# Side-chain replacements in a nanobody against a TusA family protein

The target was a sulfurtransferase TusA family protein from an unclassified Bartonella.

Target sequence: MAGFLKPIIYDLRGLKCPMPILKTARRLKNLASGDRLTILSDDPLAEQDFKDLCCKYHLKFDYHHRTGHIAFTIIVT

Starting nanobody, numbered sequentially along the chain: QVQLQESGGGLVQAGESLRLSCAASGGTFSIFMMGWFRQAPGKEREFVASINWSSGRTYAMDFVKGRFTISRDNSKNTLYLQMNSLKPEDTAVYYCAALSLRPSNYRLDEFDYWGQGTQVTVSS

Here is the predicted structure of the unmutated complex.
């Protein structure tokens, strides 16, 4: 299925910084261009690390705050 | 490729201080995070502290808070670990590590690049 994008959920709730960003960076290296990675994290300090990673490497992203956690989506480019 | 070289290890008495340095070279503009790990004989390598290279935010394990301080000098691409009030249980090989999203030839747990390590020995 050429061109079909698979949504990927990576649940990192329960981990404290810096572990959410470290595991996210490692996961991203195994993804193809166009893939979407959605990370779940409940450490309130992790959101800024995700934003910093995306800004440094010019990755597109969005996020939604939910009860007790963030769902942060990175688009692999 | 990023290359990391640690220095500053040695033999000290309990209660004394050491400062470890890690000089980074090659492709250093791609570094997102750097950190320190340690490994005592017969034990698994453990995380000590890290610093986000762009923001300067730091993280450290509880067992070193108040005693160890991680810092950096961006002009020299050098990471530091100031270790105060050293205890015999701090005896280990200390490794510098760097995370980058650029390709790496090594398979690592969370970090892509590693130094060769520097020995810290704390006698009672």
């Amino acid at each position: 299925m050429a061109g079909f994008l698979k949504p990927i959920i990576y649940d990192l709730r329960g981990l404290k910084c810096p572990m959410p960003i470290l595991k996210t960076a490692r996961r991203l290296k195994n993804l193809a261009s166009g893939d979407r990675l959605t990370i779940l994290s409940d450490d309130p300090l992790a959101e800024q690390d995700f934003k910093d990673l995306c800004c440094k490497y010019h990755l597109k992203f969005d996020y939604h705050h939910r009860t007790g956690h963030i769902a942060f989506t990175i688009i692999v480019t | 490729q990023v290359q990391l070289q640690e220095s500053g290890g040695g033999l000290v008495q309990a209660g004394e201080s050491l400062r470890l340095s890690c000089a980074a070279s090659g492709g250093t503009f791609s570094i997102f995070m750097m950190g320190w790990f340690r490994q005592a004989p017969g034990k698994e390598r453990e995380f000590v502290a890290s610093i986000n290279w762009s923001s300067g935010r730091t993280y450290a394990m509880d067992f070193v808070k108040g005693r160890f301080t991680i810092s950096r000098d961006n002009s020299k691409n050098t990471l530091y670990l100031q270790m105060n009030s050293l205890k015999p249980e701090d005896t280990a090989v200390y490794y510098c590590a760097a995370l980058s999203l650029r390709p790496s030839n090594y398979r690592l747990d969370e970090f892509d690049y590693w130094g060769q390590g520097t020995q810290v020995t704390v006698s009672s």

All structures and changes in binding described here were predicted by computation, and none was checked by measurement.

## Step 1: S55G

S55G in the binder was predicted to weaken binding greatly. Ser55, in CDR2, had only grazed the target's Asp52, and glycine made no lasting contact. In CDR1, Phe29 and Ser30 lost their backbone hydrogen bonds to the target's Lys56 and Tyr57, and new contacts from the binder's Ile31 and Trp53 did not compensate. Glycine's flexibility may have unsettled the neighboring loops.

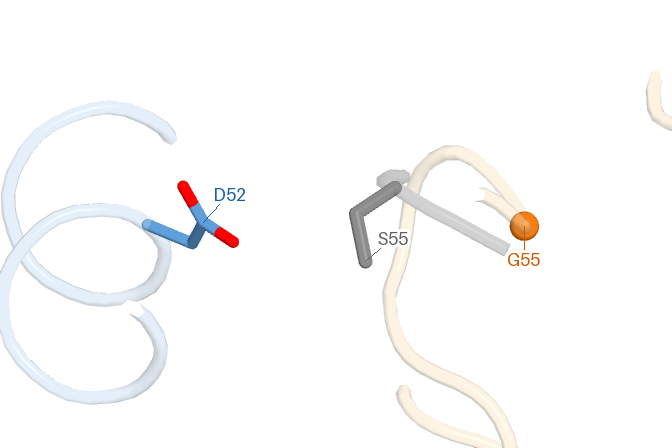
S55G near the target's Asp52, with the old side chain in gray, the new residue in orange and target residues in blue. The close-ups each come from a single predicted structure, whose polar contacts are dashed; the discussion ignores those that don't recur across predictions.

## Step 2: F32L

There was reason to expect that F32L made binding much weaker. Phe32, in CDR1, had lain against the target's Ile21, Asp52, Leu53, Lys56 and Tyr57, whereas leucine reached only Leu53. The binder's Arg57 also lost its salt bridges to the target's Asp49 and Asp52. A broad ring probably filled this space between helices in a way that a smaller, branched side chain could not.

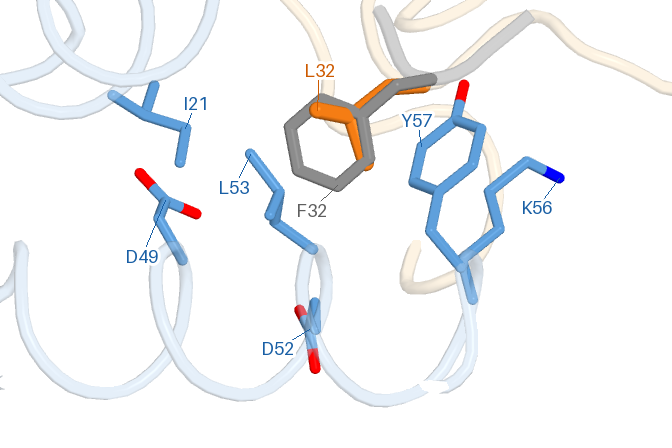
F32L with the target's Ile21, Asp49, Asp52, Leu53, Lys56 and Tyr57.

## Step 3: Y59F and D112Q

For Y59F with D112Q, the computed verdict on binding was strongly unfavorable. The variant could not be placed reliably on the target. Tyr59, in CDR2, had touched the target's Cys17 and Pro18 and hydrogen-bonded to Asp49, while Asp112, in CDR3, had formed a salt bridge with the target's Lys29. The pair removed a hydroxyl and a charge together, so neither loss could be blamed alone.

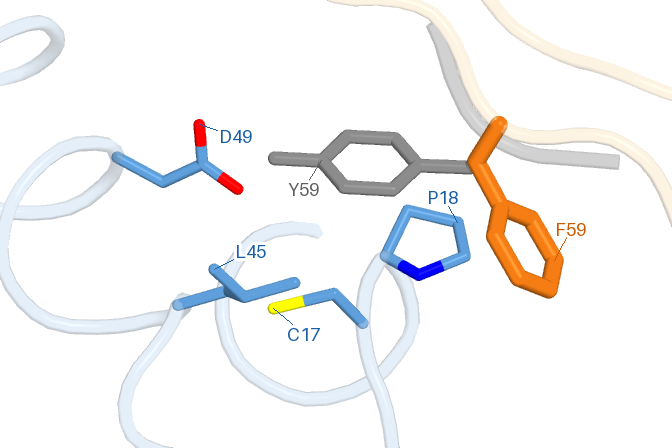
Y59F overlaid on the earlier design's pose, with the target's Cys17, Pro18, Leu45 and Asp49.

## Step 4: S30A and S100L

After S30A and S100L, the modelled binder likely bound far more loosely. Ser30, in CDR1, had made a backbone hydrogen bond to the target's Tyr57, but alanine only brushed Lys56 and Tyr57. In CDR3, position 100 lost its backbone bond to the target's Lys29, and Asp109 lost its own to Arg26. Since these bonds used the backbone, the replacements probably acted through loop positioning.

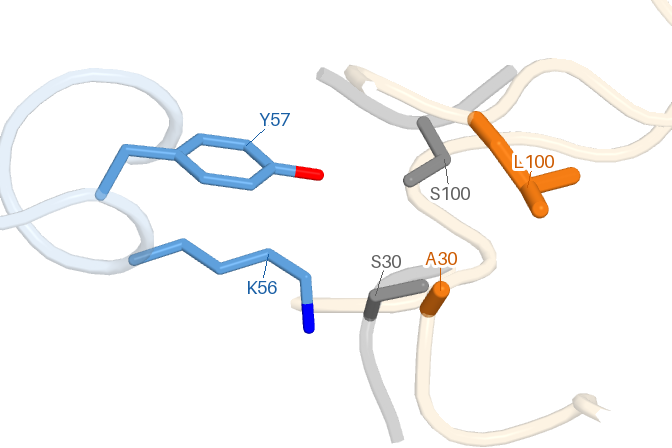
S30A and S100L, shown with the target's Lys56 and Tyr57.

## Step 5: S100L

S100L alone was predicted to weaken binding sharply. The backbone bond to the target's Lys29 survived this time, and the binder's Arg107 gained one to Arg26. However, the flanking Leu99 and Leu101 lost contact with the target's Ala25 and Lys29, respectively. Leucine's bulk may have displaced its neighbors, and it did harm without S30A.

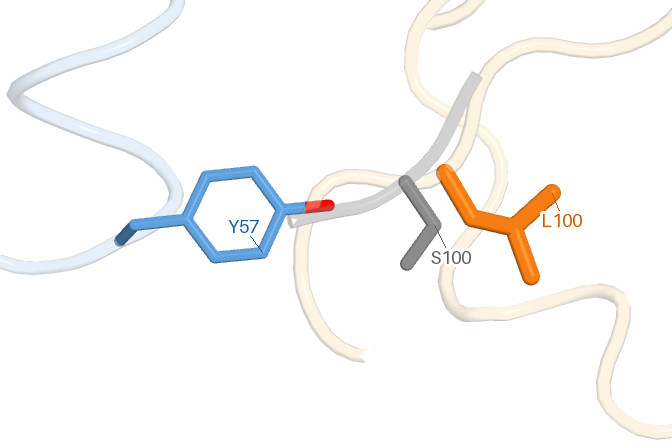
S100L, shown with the target's Tyr57.

## Step 6: L101F and R102S

The calculations gave reason to expect weaker binding from L101F with R102S, both in CDR3. Leu101 had nestled among the target's Ala25, Lys29, Leu53 and Tyr57. Phenylalanine stayed with Lys29 and Tyr57 but exchanged Ala25 and Leu53 for Leu28. Neither residue at position 102 engaged the target consistently. The ring may have fitted less well, although an indirect effect of R102S remained possible.

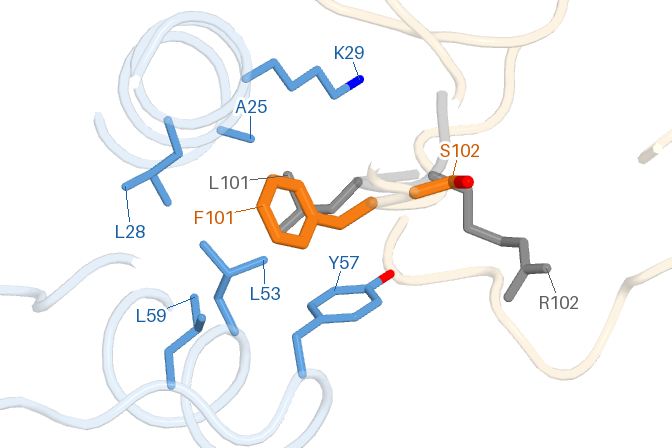
L101F and R102S with the target's Ala25, Leu28, Lys29, Leu53, Tyr57 and Leu59.

## Step 7: S55G and D109N

Looking at S55G with D109N, the predicted effect on binding was very unfavorable. Asp109, in CDR3, had made a backbone hydrogen bond to the target's Arg26, which asparagine hardly reached. CDR1 lost the same backbone bonds as in step 1. Because S55G had already been damaging alone, this step revealed little about D109N.

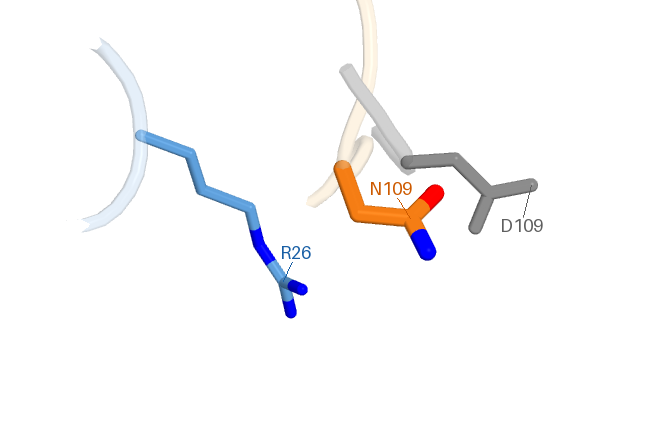
D109N beside the target's Arg26.

## Step 8: S30I and L99F

After S30I and L99F, the binder was predicted to bind more tightly. This variant became the current lead, and both replacements were carried forward. Ile30 preserved the backbone bond to the target's Tyr57, while Phe99, in CDR3, rested against the target's Leu22, where leucine had touched Ala25.

The binder also settled into a different position. Its Phe32 gained the target's Leu22 and Ala25 while leaving Asp52, and its Ile31 formed a backbone bond to Lys56. Its Ser100 and Leu101 let go of the target's Lys29. Better hydrophobic packing along the helix bearing Leu22 plausibly outweighed those losses, but the credit could not be divided between the replacements.

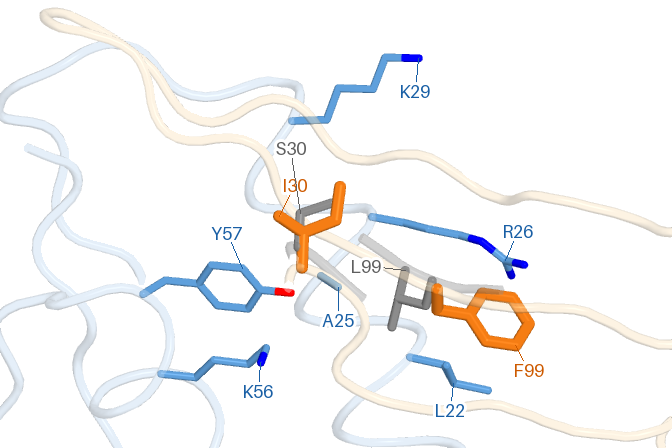
L99F and S30I with the target's Leu22, Ala25, Arg26, Lys29, Lys56 and Tyr57.

## Step 9: Y106L and D112A

Y106L and D112A, both in CDR3, left predicted binding about as it was and were not kept. Leu106 retained tyrosine's hydrogen bond with the target's Ser33, which joined backbone to backbone and needed no ring. Asp112 had paired with the target's Arg26 in the current lead, and alanine gave up that salt bridge. The small net effect suggested that this charge pair contributed little.

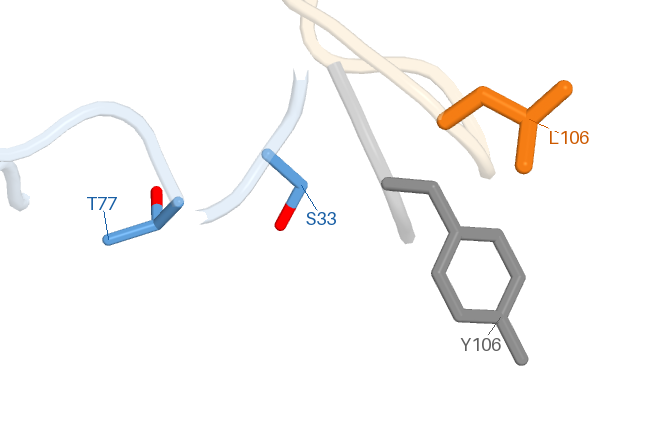
Y106L with the target's Ser33 and Thr77.

## Step 10: F32I and R57A

Much weaker binding was to be expected from F32I with R57A. No dependable model of the complex emerged. The binder's Phe32 had spanned the target's Ile21, Leu22, Ala25, Leu53, Lys56 and Tyr57. Its Arg57, in CDR2, had lain along Gln48 and formed salt bridges with Asp49 and Asp52. Losing either the ring or the charge might have been enough.

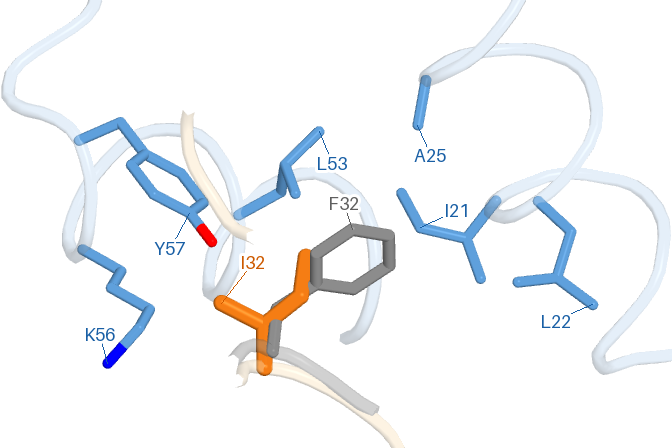
F32I overlaid on the earlier design's pose, with the target's Ile21, Leu22, Ala25, Leu53, Lys56 and Tyr57.

## Step 11: Y59F and E110K

For Y59F with E110K, the computed binding verdict was neutral, and the current lead stood. Phe59 kept only the target's Cys17, losing Pro18, Leu45 and the hydrogen bond to Asp49. Glu110, in CDR3, had rested against the target's Ala25, Arg26 and Lys29, whereas lysine merely skimmed Lys29. The binder moved, trading several CDR3 contacts for others. The hydroxyl of Tyr59 thus seemed dispensable in this setting, though the two replacements may have offset each other.

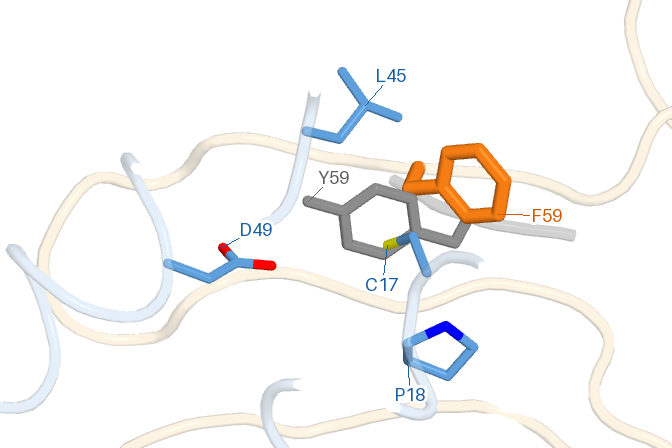
Y59F with the target's Cys17, Pro18, Leu45 and Asp49.

## Step 12: R57H

After R57H, the modelled binder likely held the target far more loosely. Histidine kept none of arginine's contacts with the target's Gln48, Asp49 and Asp52, and backbone bonds from the binder's Ile31 and Tyr106 also disappeared. Being shorter and mostly uncharged at neutral pH, histidine probably could neither reach nor complement this acidic patch.

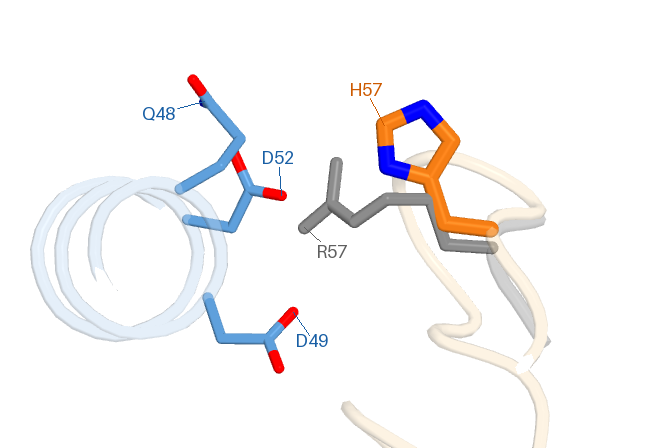
R57H with the target's Gln48, Asp49 and Asp52.

## Step 13: F32I

F32I by itself was predicted to weaken binding severely. As in step 10, the binder found no reliable placement, even with its Arg57 intact. Isoleucine is hydrophobic, but presumably could not cover the surface from the target's Ile21 to Tyr57. Together with F32L, this argued that the ring's size and shape mattered.

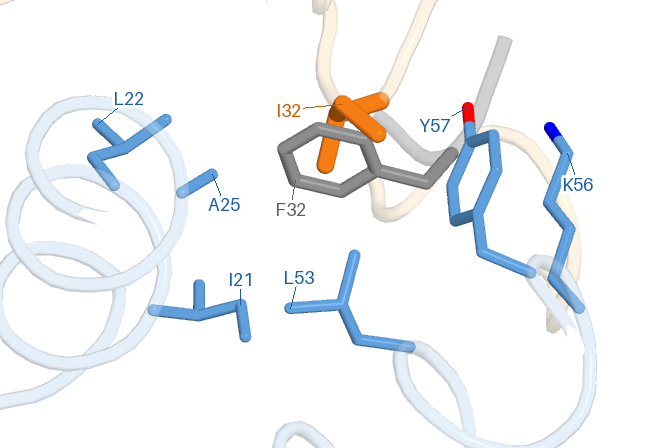
F32I with the target's Ile21, Leu22, Ala25, Leu53, Lys56 and Tyr57.

## Step 14: I31Q and Y59D

There was reason to expect that I31Q with Y59D made binding far weaker. The arrangement of the complex became too uncertain to assign contacts. Ile31, in CDR1, had made a backbone bond to the target's Lys56. Y59D removed a ring from beside the target's Cys17, Pro18 and Leu45 and risked repulsion with Asp49. That was a plausible cause, but it was not separated from I31Q.

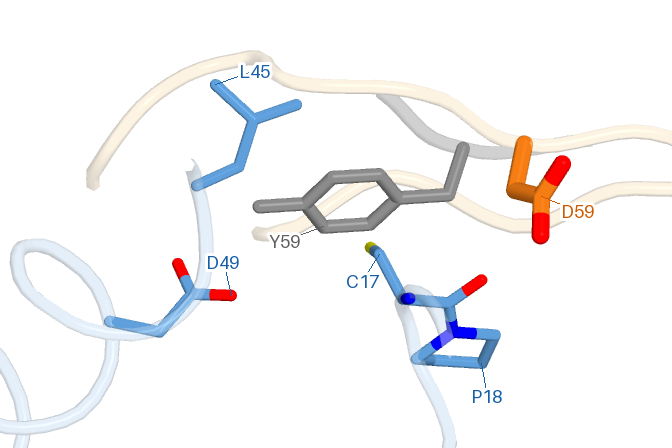
Y59D with the target's Cys17, Pro18, Leu45 and Asp49.

## Step 15: F99M

Looking at F99M, the predicted verdict on binding was strongly unfavorable. Methionine kept contact with the target's Leu22 and added Ala25, but the binder changed position. Its Phe32 left the target's Leu22 and Ala25 and regained Asp52, and its Met33 lost Ile21. This partly reversed step 8, suggesting that the rigid ring at position 99 helped seat CDR1 against the helix.

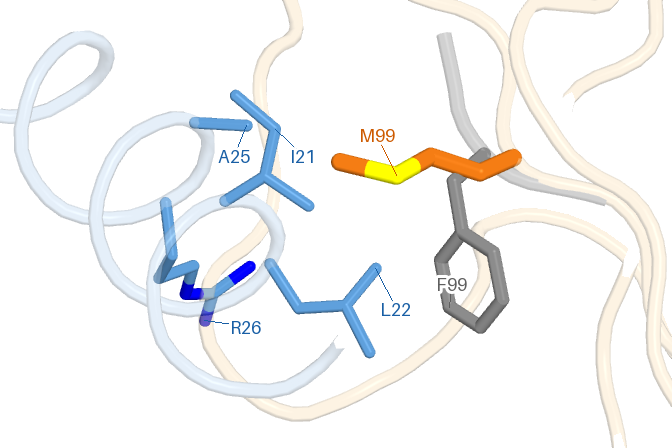
F99M with the target's Ile21, Leu22, Ala25 and Arg26.

## Step 16: F29Q and M33I

After F29Q and M33I, both in CDR1, the binder was expected to bind much more loosely. Gln29 retained the backbone bond to the target's Lys56. Met33 had reached the target's Pro18, Ile21 and Leu22, but isoleucine only skirted the latter two. The binder moved, and its Phe32 again lost Leu22 and Ala25. Isoleucine's shorter reach may have been responsible, though F29Q could also have reshaped the loop.

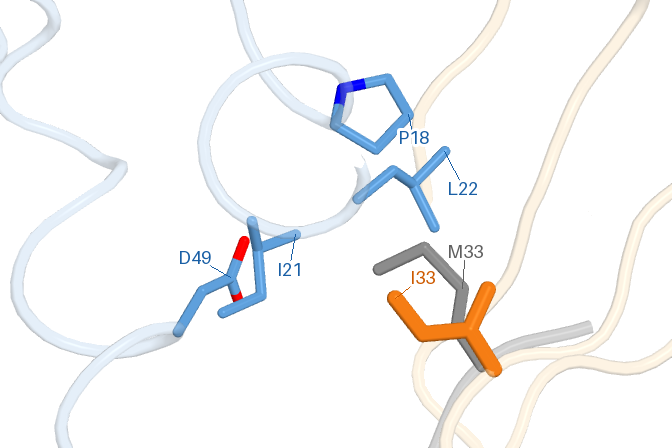
M33I with the target's Pro18, Ile21, Leu22 and Asp49.

## Step 17: F99D and E110Q

F99D with E110Q was predicted to weaken binding greatly. The modelling produced no trustworthy complex. Aspartate replaced the ring that had met the target's Leu22, and a charge is generally costly to bury against a hydrophobic surface. Glutamine simultaneously removed the charge beside the target's Arg26 and Lys29, so this step alone could not apportion the loss.

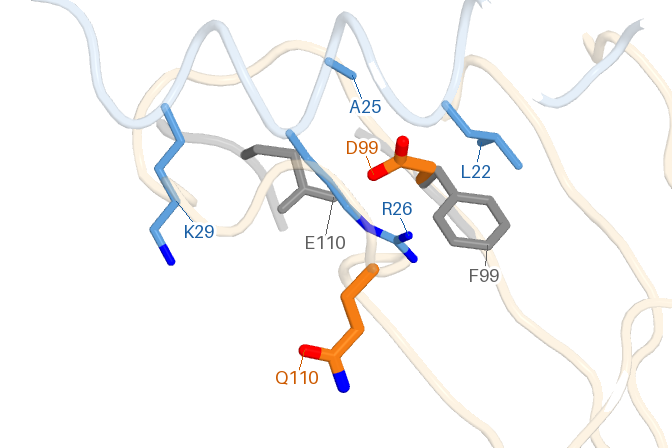
F99D and E110Q overlaid on the earlier design's pose, with the target's Leu22, Ala25, Arg26 and Lys29.

## Step 18: E110Q

There was reason to expect that E110Q alone made binding stronger, and the variant became the current lead. Glutamine touched the target's Ala25, Arg26 and Lys29 just as glutamate had, so the contacts did not explain the gain. Glutamate had formed no salt bridge in the preceding lead, and a neutral amide may have been easier to bury partly. The result also pointed to F99D as the damaging replacement in step 17.

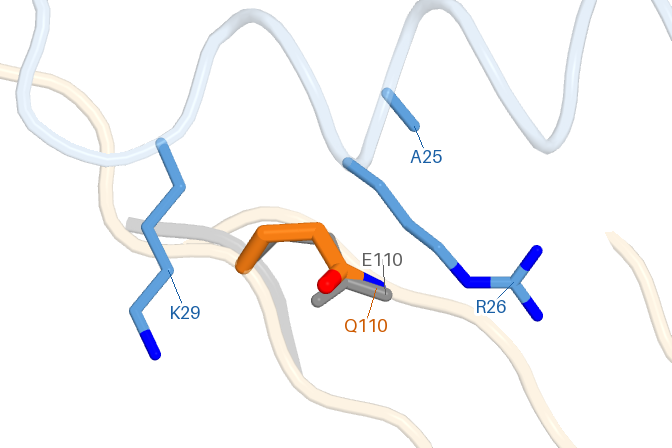
E110Q with the target's Ala25, Arg26 and Lys29.

## The resulting design

The best design overall carried S30I, L99F and E110Q. It was predicted to bind far better than the starting nanobody, and its interface was modelled with confidence.

Final sequence: QVQLQESGGGLVQAGESLRLSCAASGGTFIIFMMGWFRQAPGKEREFVASINWSSGRTYAMDFVKGRFTISRDNSKNTLYLQMNSLKPEDTAVYYCAAFSLRPSNYRLDQFDYWGQGTQVTVSS

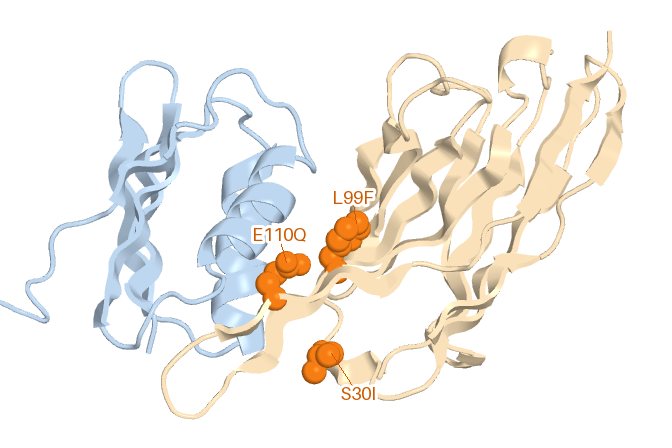
The whole final complex, with the target in pale blue, the binder in pale orange and the side chains that differ from the start as orange spheres.

## What this target wants from a binder

The predictions favored a hydrophobic core against the target's Ile21, Leu22, Ala25, Leu53 and Tyr57. The clearest preferences were for phenylalanine at binder positions 32 and 99, where aliphatic substitutes fared poorly. Methionine at 33 and leucine at 101 completed this core, although the evidence for each came from paired replacements.

At the target's acidic Asp49 and Asp52, the predictions favored a long, positive arginine at binder position 57, accompanied by the hydrogen bond from the binder's Asn52. An aromatic residue appeared to suit position 59, with its hydroxyl not always needed. Beside the target's basic Arg26 and Lys29, neutral glutamine at binder position 110 was preferred to glutamate, and the salt bridge from position 112 seemed optional in the later pose.

The predictions also favored preserving the loop shapes that let the CDR1 backbone bond to the target's Lys56 and Tyr57, with isoleucine accommodated at binder position 30. They argued against glycine at 55, leucine at 100, histidine at 57, smaller aliphatic side chains at 32, and aspartate at 99 and, less certainly, at 59.